The target is bis(5'-nucleosyl)-tetraphosphatase (symmetrical) from Eubacteriales.

Target sequence: MNVKEARELAQKSMSKNRFQHTLGVVEMARKLAGLNAIELEKTLLAAYLHDLAKEVPLERQVELAREWGLLKYPEDETAPYVLHGPLAAYWLEKEKGLSPEIGAAIAHHTLGVPGMSRLEMLIYSADLVEPNRDFPEVDKLREALYDDLEKGTLACMEHTLNYLKQTKQIIHPLTLITYEDLKRRI

Starting minibinder sequence: MKLTKEELKKLGAALSRYLFSEAEAAKGLAPSDEEMKEAEEMAEIYKKYLDENDDEYNDYDNYFYRRR

In silico complex, binder last:
Amino acid sequence: MNVKEARELAQKSMSKNRFQHTLGVVEMARKLAGLNAIELEKTLLAAYLHDLAKEVPLERQVELAREWGLLKYPEDETAPYVLHGPLAAYWLEKEKGLSPEIGAAIAHHTLGVPGMSRLEMLIYSADLVEPNRDFPEVDKLREALYDDLEKGTLACMEHTLNYLKQTKQIIHPLTLITYEDLKRRI
Amino acid sequence: MKLTKEELKKLGAALSRYLFSEAEAAKGLAPSDEEMKEAEEMAEIYKKYLDENDDEYNDYDNYFYRRR
């Protein structure tokens, strides 16, 4: 699958508003890839495809994840909005021959994973700080990412954890494990 | 556009069929060309509904208010 095909697939998979977000992630990911000498094609493929399954109804996402053997934590069912990355990665790897490296960046873009690659960090962070985001801290997070991808990603994860705590939302154990792993490595 | 909960489920399920038809084929449930065309048409209606009703949802992405 080339970048043009990935763009077309992403566009057909989602609403116009979701695709506008996807274009923002592509723009941010392109910038971060350039700053960090990360291969552009892999970056663009992951960015275009990261939300492929996002607008599939949540009950259907759970059904597919169960069928495909992707449910690993109880929180995958009680907070099913974390499943679209793993679903897209599984299907793209199996049916479209997407490389496991690119698939990993898609699969882990919502929650992270211990030992995140630089591509995984890039996609995770770009999703949070893409140009259409306007929350108060976003410019500070963007600047941290431009300075240092790994430290900026840690700041992004810390921001997300603080937001989830303040809004009394479920903190998926994988996100917490990933945060502690990244904090230890930096 | 206003849709019932049942109508939304049918339209959203069509998006899944439209996108993941290869997985359906592997189970011996390959859709006909007419069934795939219908799934595409229903998926387009669903996507338009999402744009018209793009309110803030409570999920990981929505807590950052990134949709318009």

All structures and binding effects described here are computed predictions, not measurements.

## Step 1: Y63F

Would the binder's Y63F variant bind the target more weakly than the starting sequence, or more strongly? Probably neither; predicted binding is roughly equal. In a binder loop, Y63 rests against target T160 and L164, whereas phenylalanine, lacking the hydroxyl, finds no lasting partner. That packing therefore seems dispensable. The starting design remains the parent sequence, on which the next substitution is made.

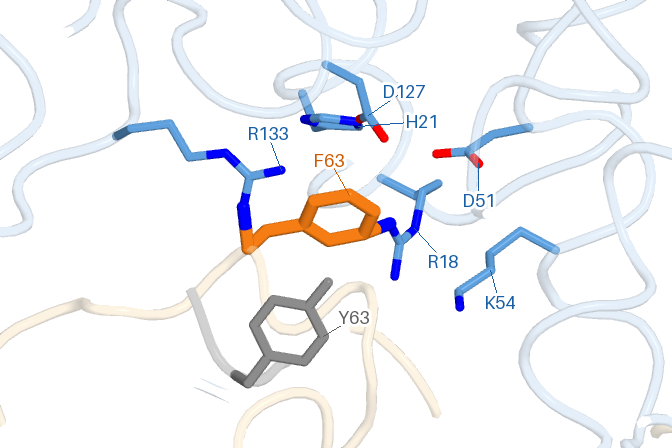
Y63F, with the old binder laid onto the new pose, showing the old side chain in gray, the new one in orange and target residues including R18, D127 and R133 in blue. Dashes in these pictures mark polar contacts in a single prediction; the discussion ignores those that don't recur across predictions.

## Step 2: L15R

In which direction, if any, does L15R move binding? Downward: predicted binding deteriorates sharply. L15, in the binder's first helix, lies against target E55 and V56. Arginine might seem a good partner for that glutamate, but the variant cannot be placed reliably on the target. The site may need a compact nonpolar side chain, and leucine stays.

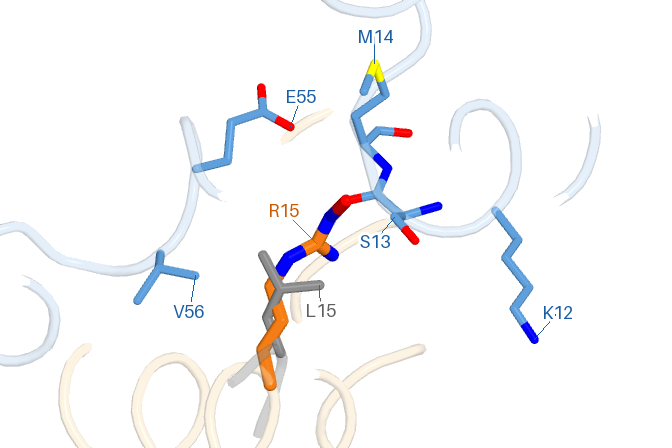
L15R beside target K12, E55 and V56.

## Step 3: L50Y

What is the call on L50Y: keep, cut or indifferent? Cut; modelled binding worsens greatly. At this position in the binder's third helix, both leucine and tyrosine touch target E55, but the variant loses the hydrogen bond from neighboring binder D51 to the target N17 side chain. The larger ring plausibly disturbs the local fit.

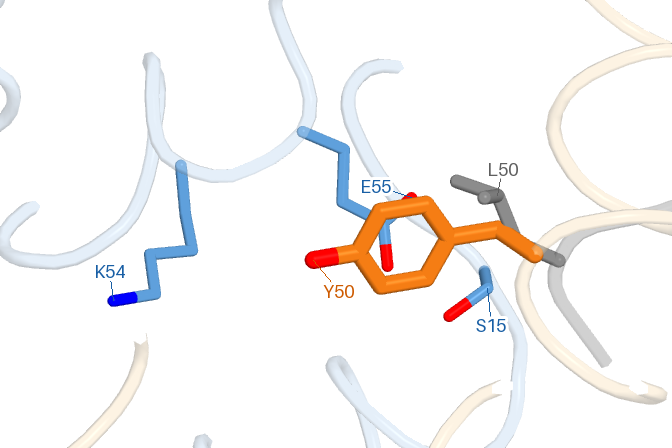
L50Y with target S15, K54 and E55.

## Step 4: F20I

Is binding enhanced by F20I? No, it is predicted to be greatly diminished. F20, in the loop between the binder's first two helices, nestles against target L64, W68 and W91. With isoleucine, no dependable bound arrangement emerges. A flat aromatic ring probably fits these tryptophans better than a shorter, branched side chain, so F20 is retained.

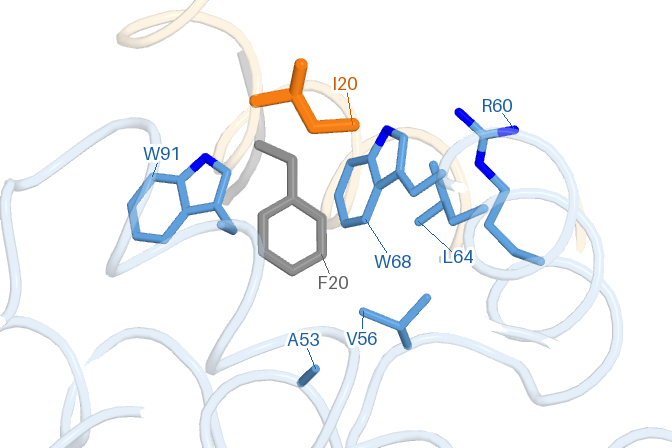
F20I with target L64, W68 and W91.

## Step 5: L50Y and D61H

Do L50Y and D61H together strengthen or weaken the complex? They weaken it greatly in the prediction, and neither is kept. Binder Y50 touches target S15 as well as E55. In the binder's long terminal loop, D61 gives up a salt bridge to target R18, and histidine only grazes target Y81, T110, D127 and R133.

The binder shifts, with its K47 losing target S15 and its D51 losing target K16. Since L50Y is very damaging alone, the loss cannot be pinned on D61H.

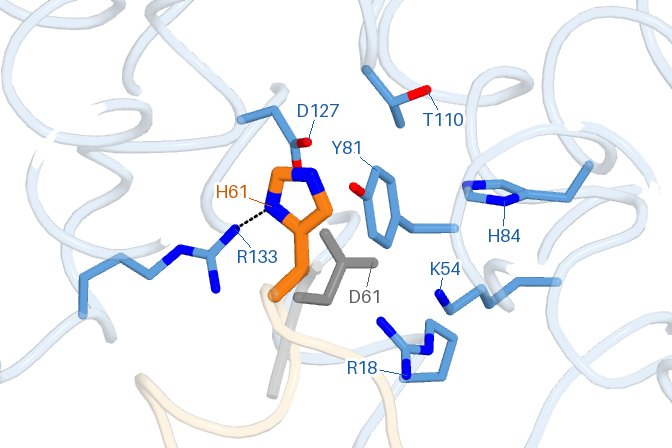
D61H among target R18, Y81, T110, D127 and R133.

## Step 6: K9R and L50Q

Would a variant with K9R and L50Q bind more weakly than the parent sequence, or more strongly? More weakly, the prediction says. In the binder's first helix, K9 forms a salt bridge with target E59, which arginine hardly reaches despite having the same charge. Binder Q50 still meets target E55, but is more polar than leucine. Either substitution could be responsible, and both are dropped.

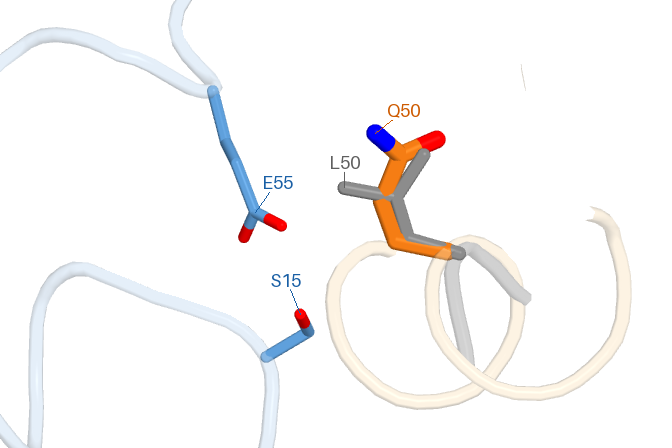
L50Q beside target S15 and E55.

## Step 7: N58D

Which way, if any, does binding move with N58D? Upward: computed binding improves, and D58 enters the parent sequence. Neither residue at this binder loop position holds a steady contact with the target. The binder repositions, its E22 trading a salt bridge with target K96 for one with R60, while binder E24 loses target R60 and binder L15 loses target V56. The added negative charge may suit the target's basic residues, but the contacts do not clearly explain the gain.

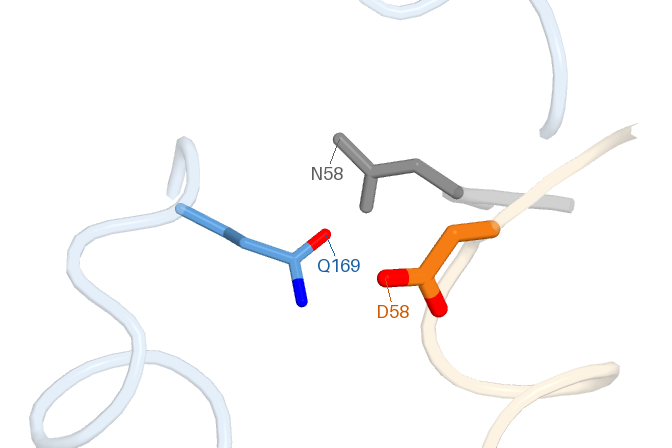
N58D with target Q169.

## Step 8: D51N

Keep, cut or indifferent: where does D51N fall? Cut; predicted binding worsens. D51, in the binder's third helix, hydrogen-bonds to the backbone of target K16 and N17 and to the N17 side chain. Asparagine keeps the backbone bonds but exchanges the side-chain partner for target S15. These residues lie at the start of a target helix, where exposed backbone NH groups generally favor a negative charge, so a neutral amide is probably a poorer cap.

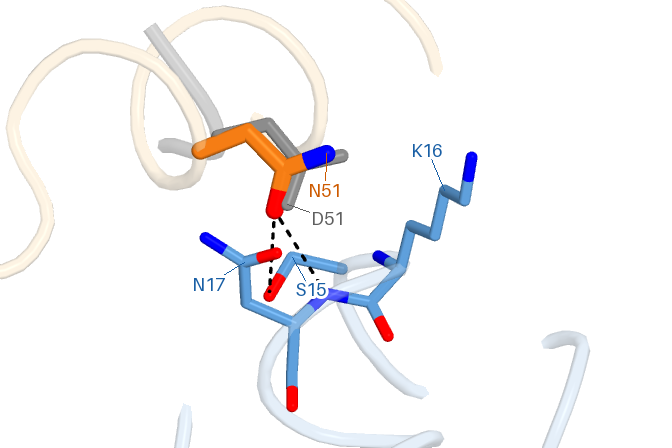
D51N with target S15, K16 and N17.

## Step 9: K47G and R68W

Is binding enhanced by combining K47G with R68W? No, it is expected to fall steeply, and the parent sequence stands. K47, in the binder's third helix, hydrogen-bonds to the backbone of target K12 and lies against M14 and S15. The binder's terminal R68 forms a salt bridge with target D134.

The variant has no trustworthy placement on the target. Glycine removes a side chain and can loosen a helix, while tryptophan removes a charge, but their effects cannot be separated here.

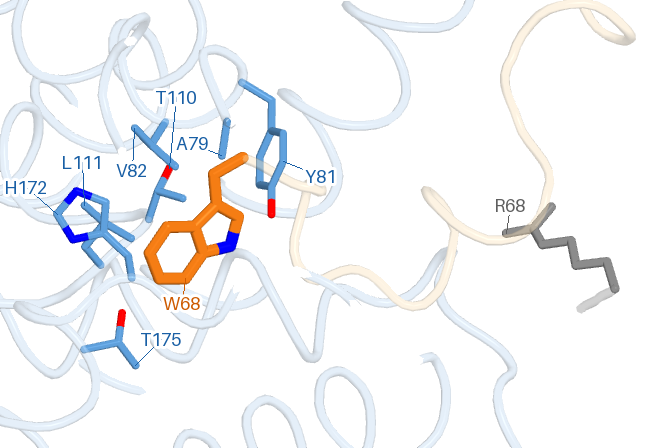
R68W, with the variant laid onto the earlier design's pose, near target Y81, V82, L111 and H172.

## Step 10: S21P

Does S21P strengthen or weaken the complex? It strengthens the modelled complex and is carried forward. Neither serine nor proline makes lasting target contact, but the position opens the binder's second helix, where proline is often well accommodated and may steady the backbone.

As the binder resettles, its F20 gains target A53 and loses W68, and its E22 exchanges the salt bridge to target R60 for a hydrogen bond to W91. Binder S16 gains packing against target R60, while binder Y46 loses its bond to the target E55 backbone. The benefit appears indirect.

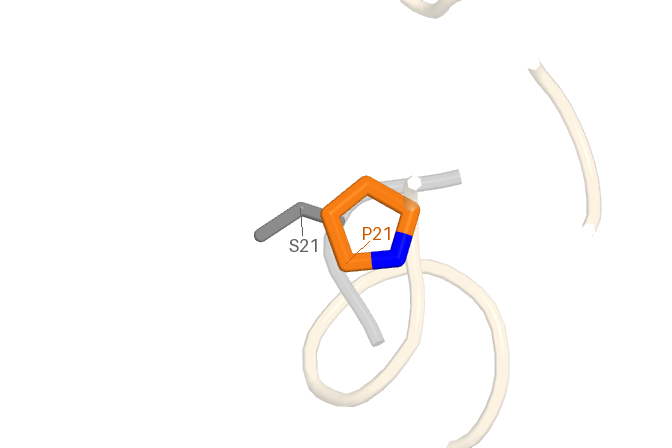
S21P, with no target residue close enough to be drawn.

## Step 11: E24D and D59P

Would E24D with D59P bind more weakly than the parent sequence, or more strongly? More strongly, by prediction, and both are adopted. In the binder's second helix, the shorter D24 preserves the salt bridge that E24 makes with target R60 in this parent. In the loop, D59 gives up salt bridges to target R18 and K54, and proline settles against target Y81, L164 and Q169.

The binder shifts, its D55 picking up target R18, though close to the like-charged target E55, and its F20 regaining target W68. Proline's packing and rigidity offer a plausible explanation, but neither substitution is tested alone.

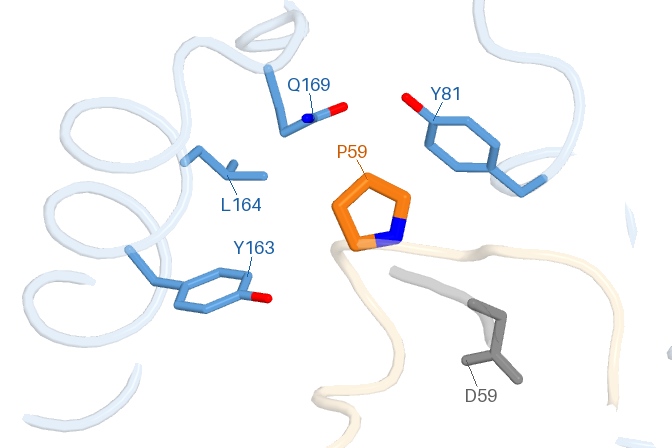
D59P, with the old binder laid onto the new pose, beside target Y81, Y163, L164 and Q169.

## Step 12: D61H

What is the direction of any change in binding with D61H alone? There is no clear predicted change, so D61 stays. This binder loop aspartate forms salt bridges with target R18 and R133 but sits near the negative target D127. Histidine instead hydrogen-bonds to D127 and touches target T110, while binder E56 pairs with target R18 and K54. Relieved repulsion and new pairings may offset the lost bridges.

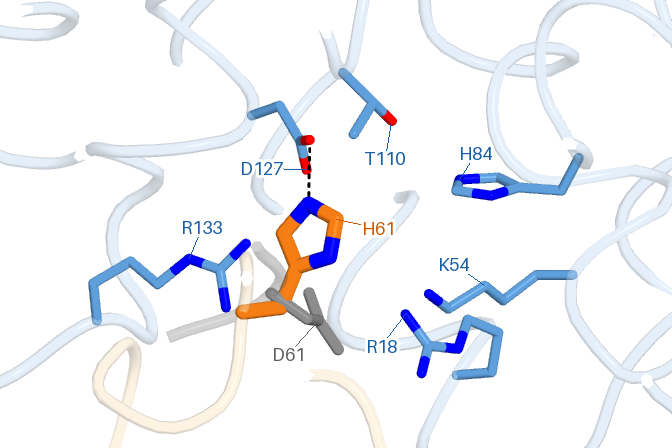
D61H with target R18, T110, D127 and R133.

## Step 13: Y60H

Is Y60H one to keep, one to cut or a matter of indifference? Indifferent; computed binding is about flat, and the parent sequence is unchanged. In the binder loop, Y60 lies among target Y81, V82, T110, L111, T160 and L164 and hydrogen-bonds to the H172 backbone. The smaller histidine retains only Y81 and T110, while binder R66 gains contact with target D134. The contacts do not explain why so much packing can be lost so cheaply.

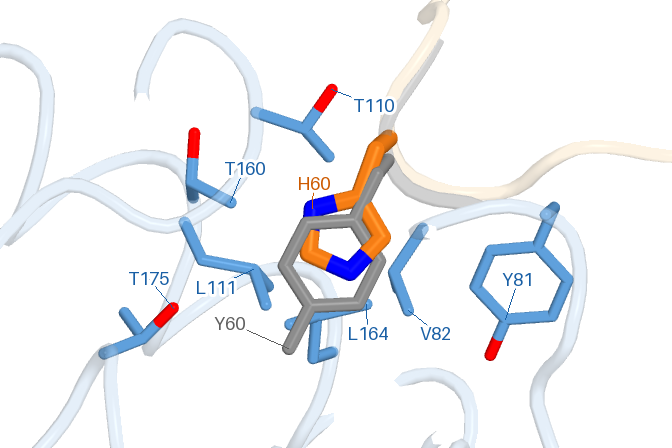
Y60H among target Y81, V82, T110, L111, T160 and L164.

## Step 14: N62L

Does N62L enhance binding? No, predicted binding is essentially unaltered, and N62 remains. This binder loop residue touches target F135 and uses its backbone to hydrogen-bond to target R133. Leucine lies against target T160 and Y163 instead. Binder Y63 gains target L128 and F135, but binder P59 loses target L164 and binder D55 loses target R18. The loop seems to exchange one set of contacts for a comparable one.

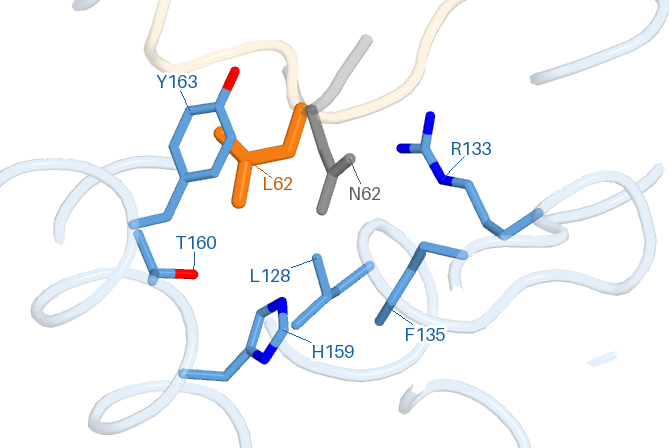
N62L with target R133, F135, T160 and Y163.

## Step 15: F20V

Is the complex strengthened or weakened by F20V? Weakened, according to the prediction, so phenylalanine stays. In the parent sequence, the binder's loop residue F20 spans target A53, L64, W68 and W91, whereas valine reaches only the tryptophans. Together with F20I, this suggests that the patch needs the reach and shape of a ring as well as hydrophobicity.

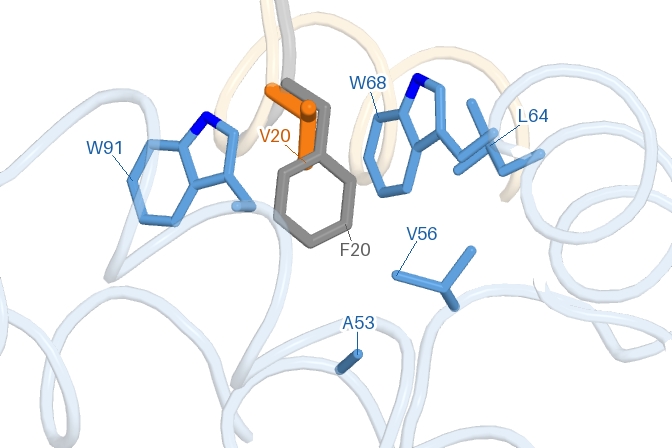
F20V with target A53, L64, W68 and W91.

## What the target wants from a binder

The best design carries S21P, E24D, N58D and D59P, and is predicted to bind far better than the start.

Final sequence: MKLTKEELKKLGAALSRYLFPEADAAKGLAPSDEEMKEAEEMAEIYKKYLDENDDEYDPYDNYFYRRR

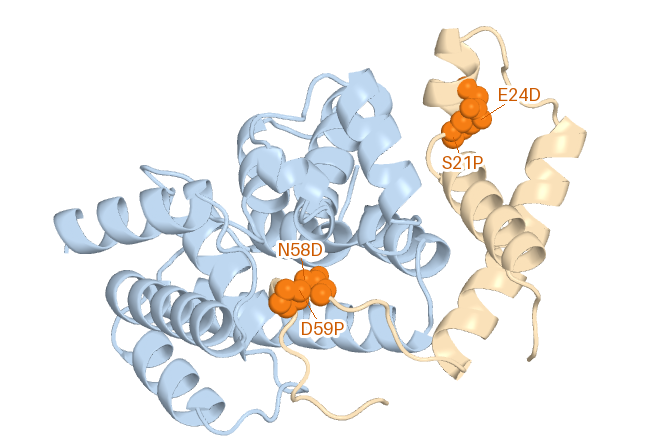
The final complex, with the target pale blue, the binder pale orange and the side chains that differ from the start as orange spheres.

The predictions favor a binder anchored by its helical region: aromatic F20 against target L64, W68 and W91, leucines at 15 and 50 against target E55, and negatively charged D51 at target K16 and N17. They also support proline at binder position 21 and are consistent with an acid at 24 facing target R60 and lysine at 47 reaching the target K12 backbone, though those last two positions change only in paired substitutions.

In the binder's long loop, the predictions favor D58, which in the final complex pairs with target K54 and touches Y81, and P59, introduced alongside D24, against target Y81, L164 and Q169. Binder positions 60 to 63 tolerate the single substitutions tried, even where their contacts look extensive. The changes to avoid are smaller branched residues at 20, arginine at 15, tyrosine at 50 and a neutral amide at 51, along with the pairs K9R with L50Q and K47G with R68W.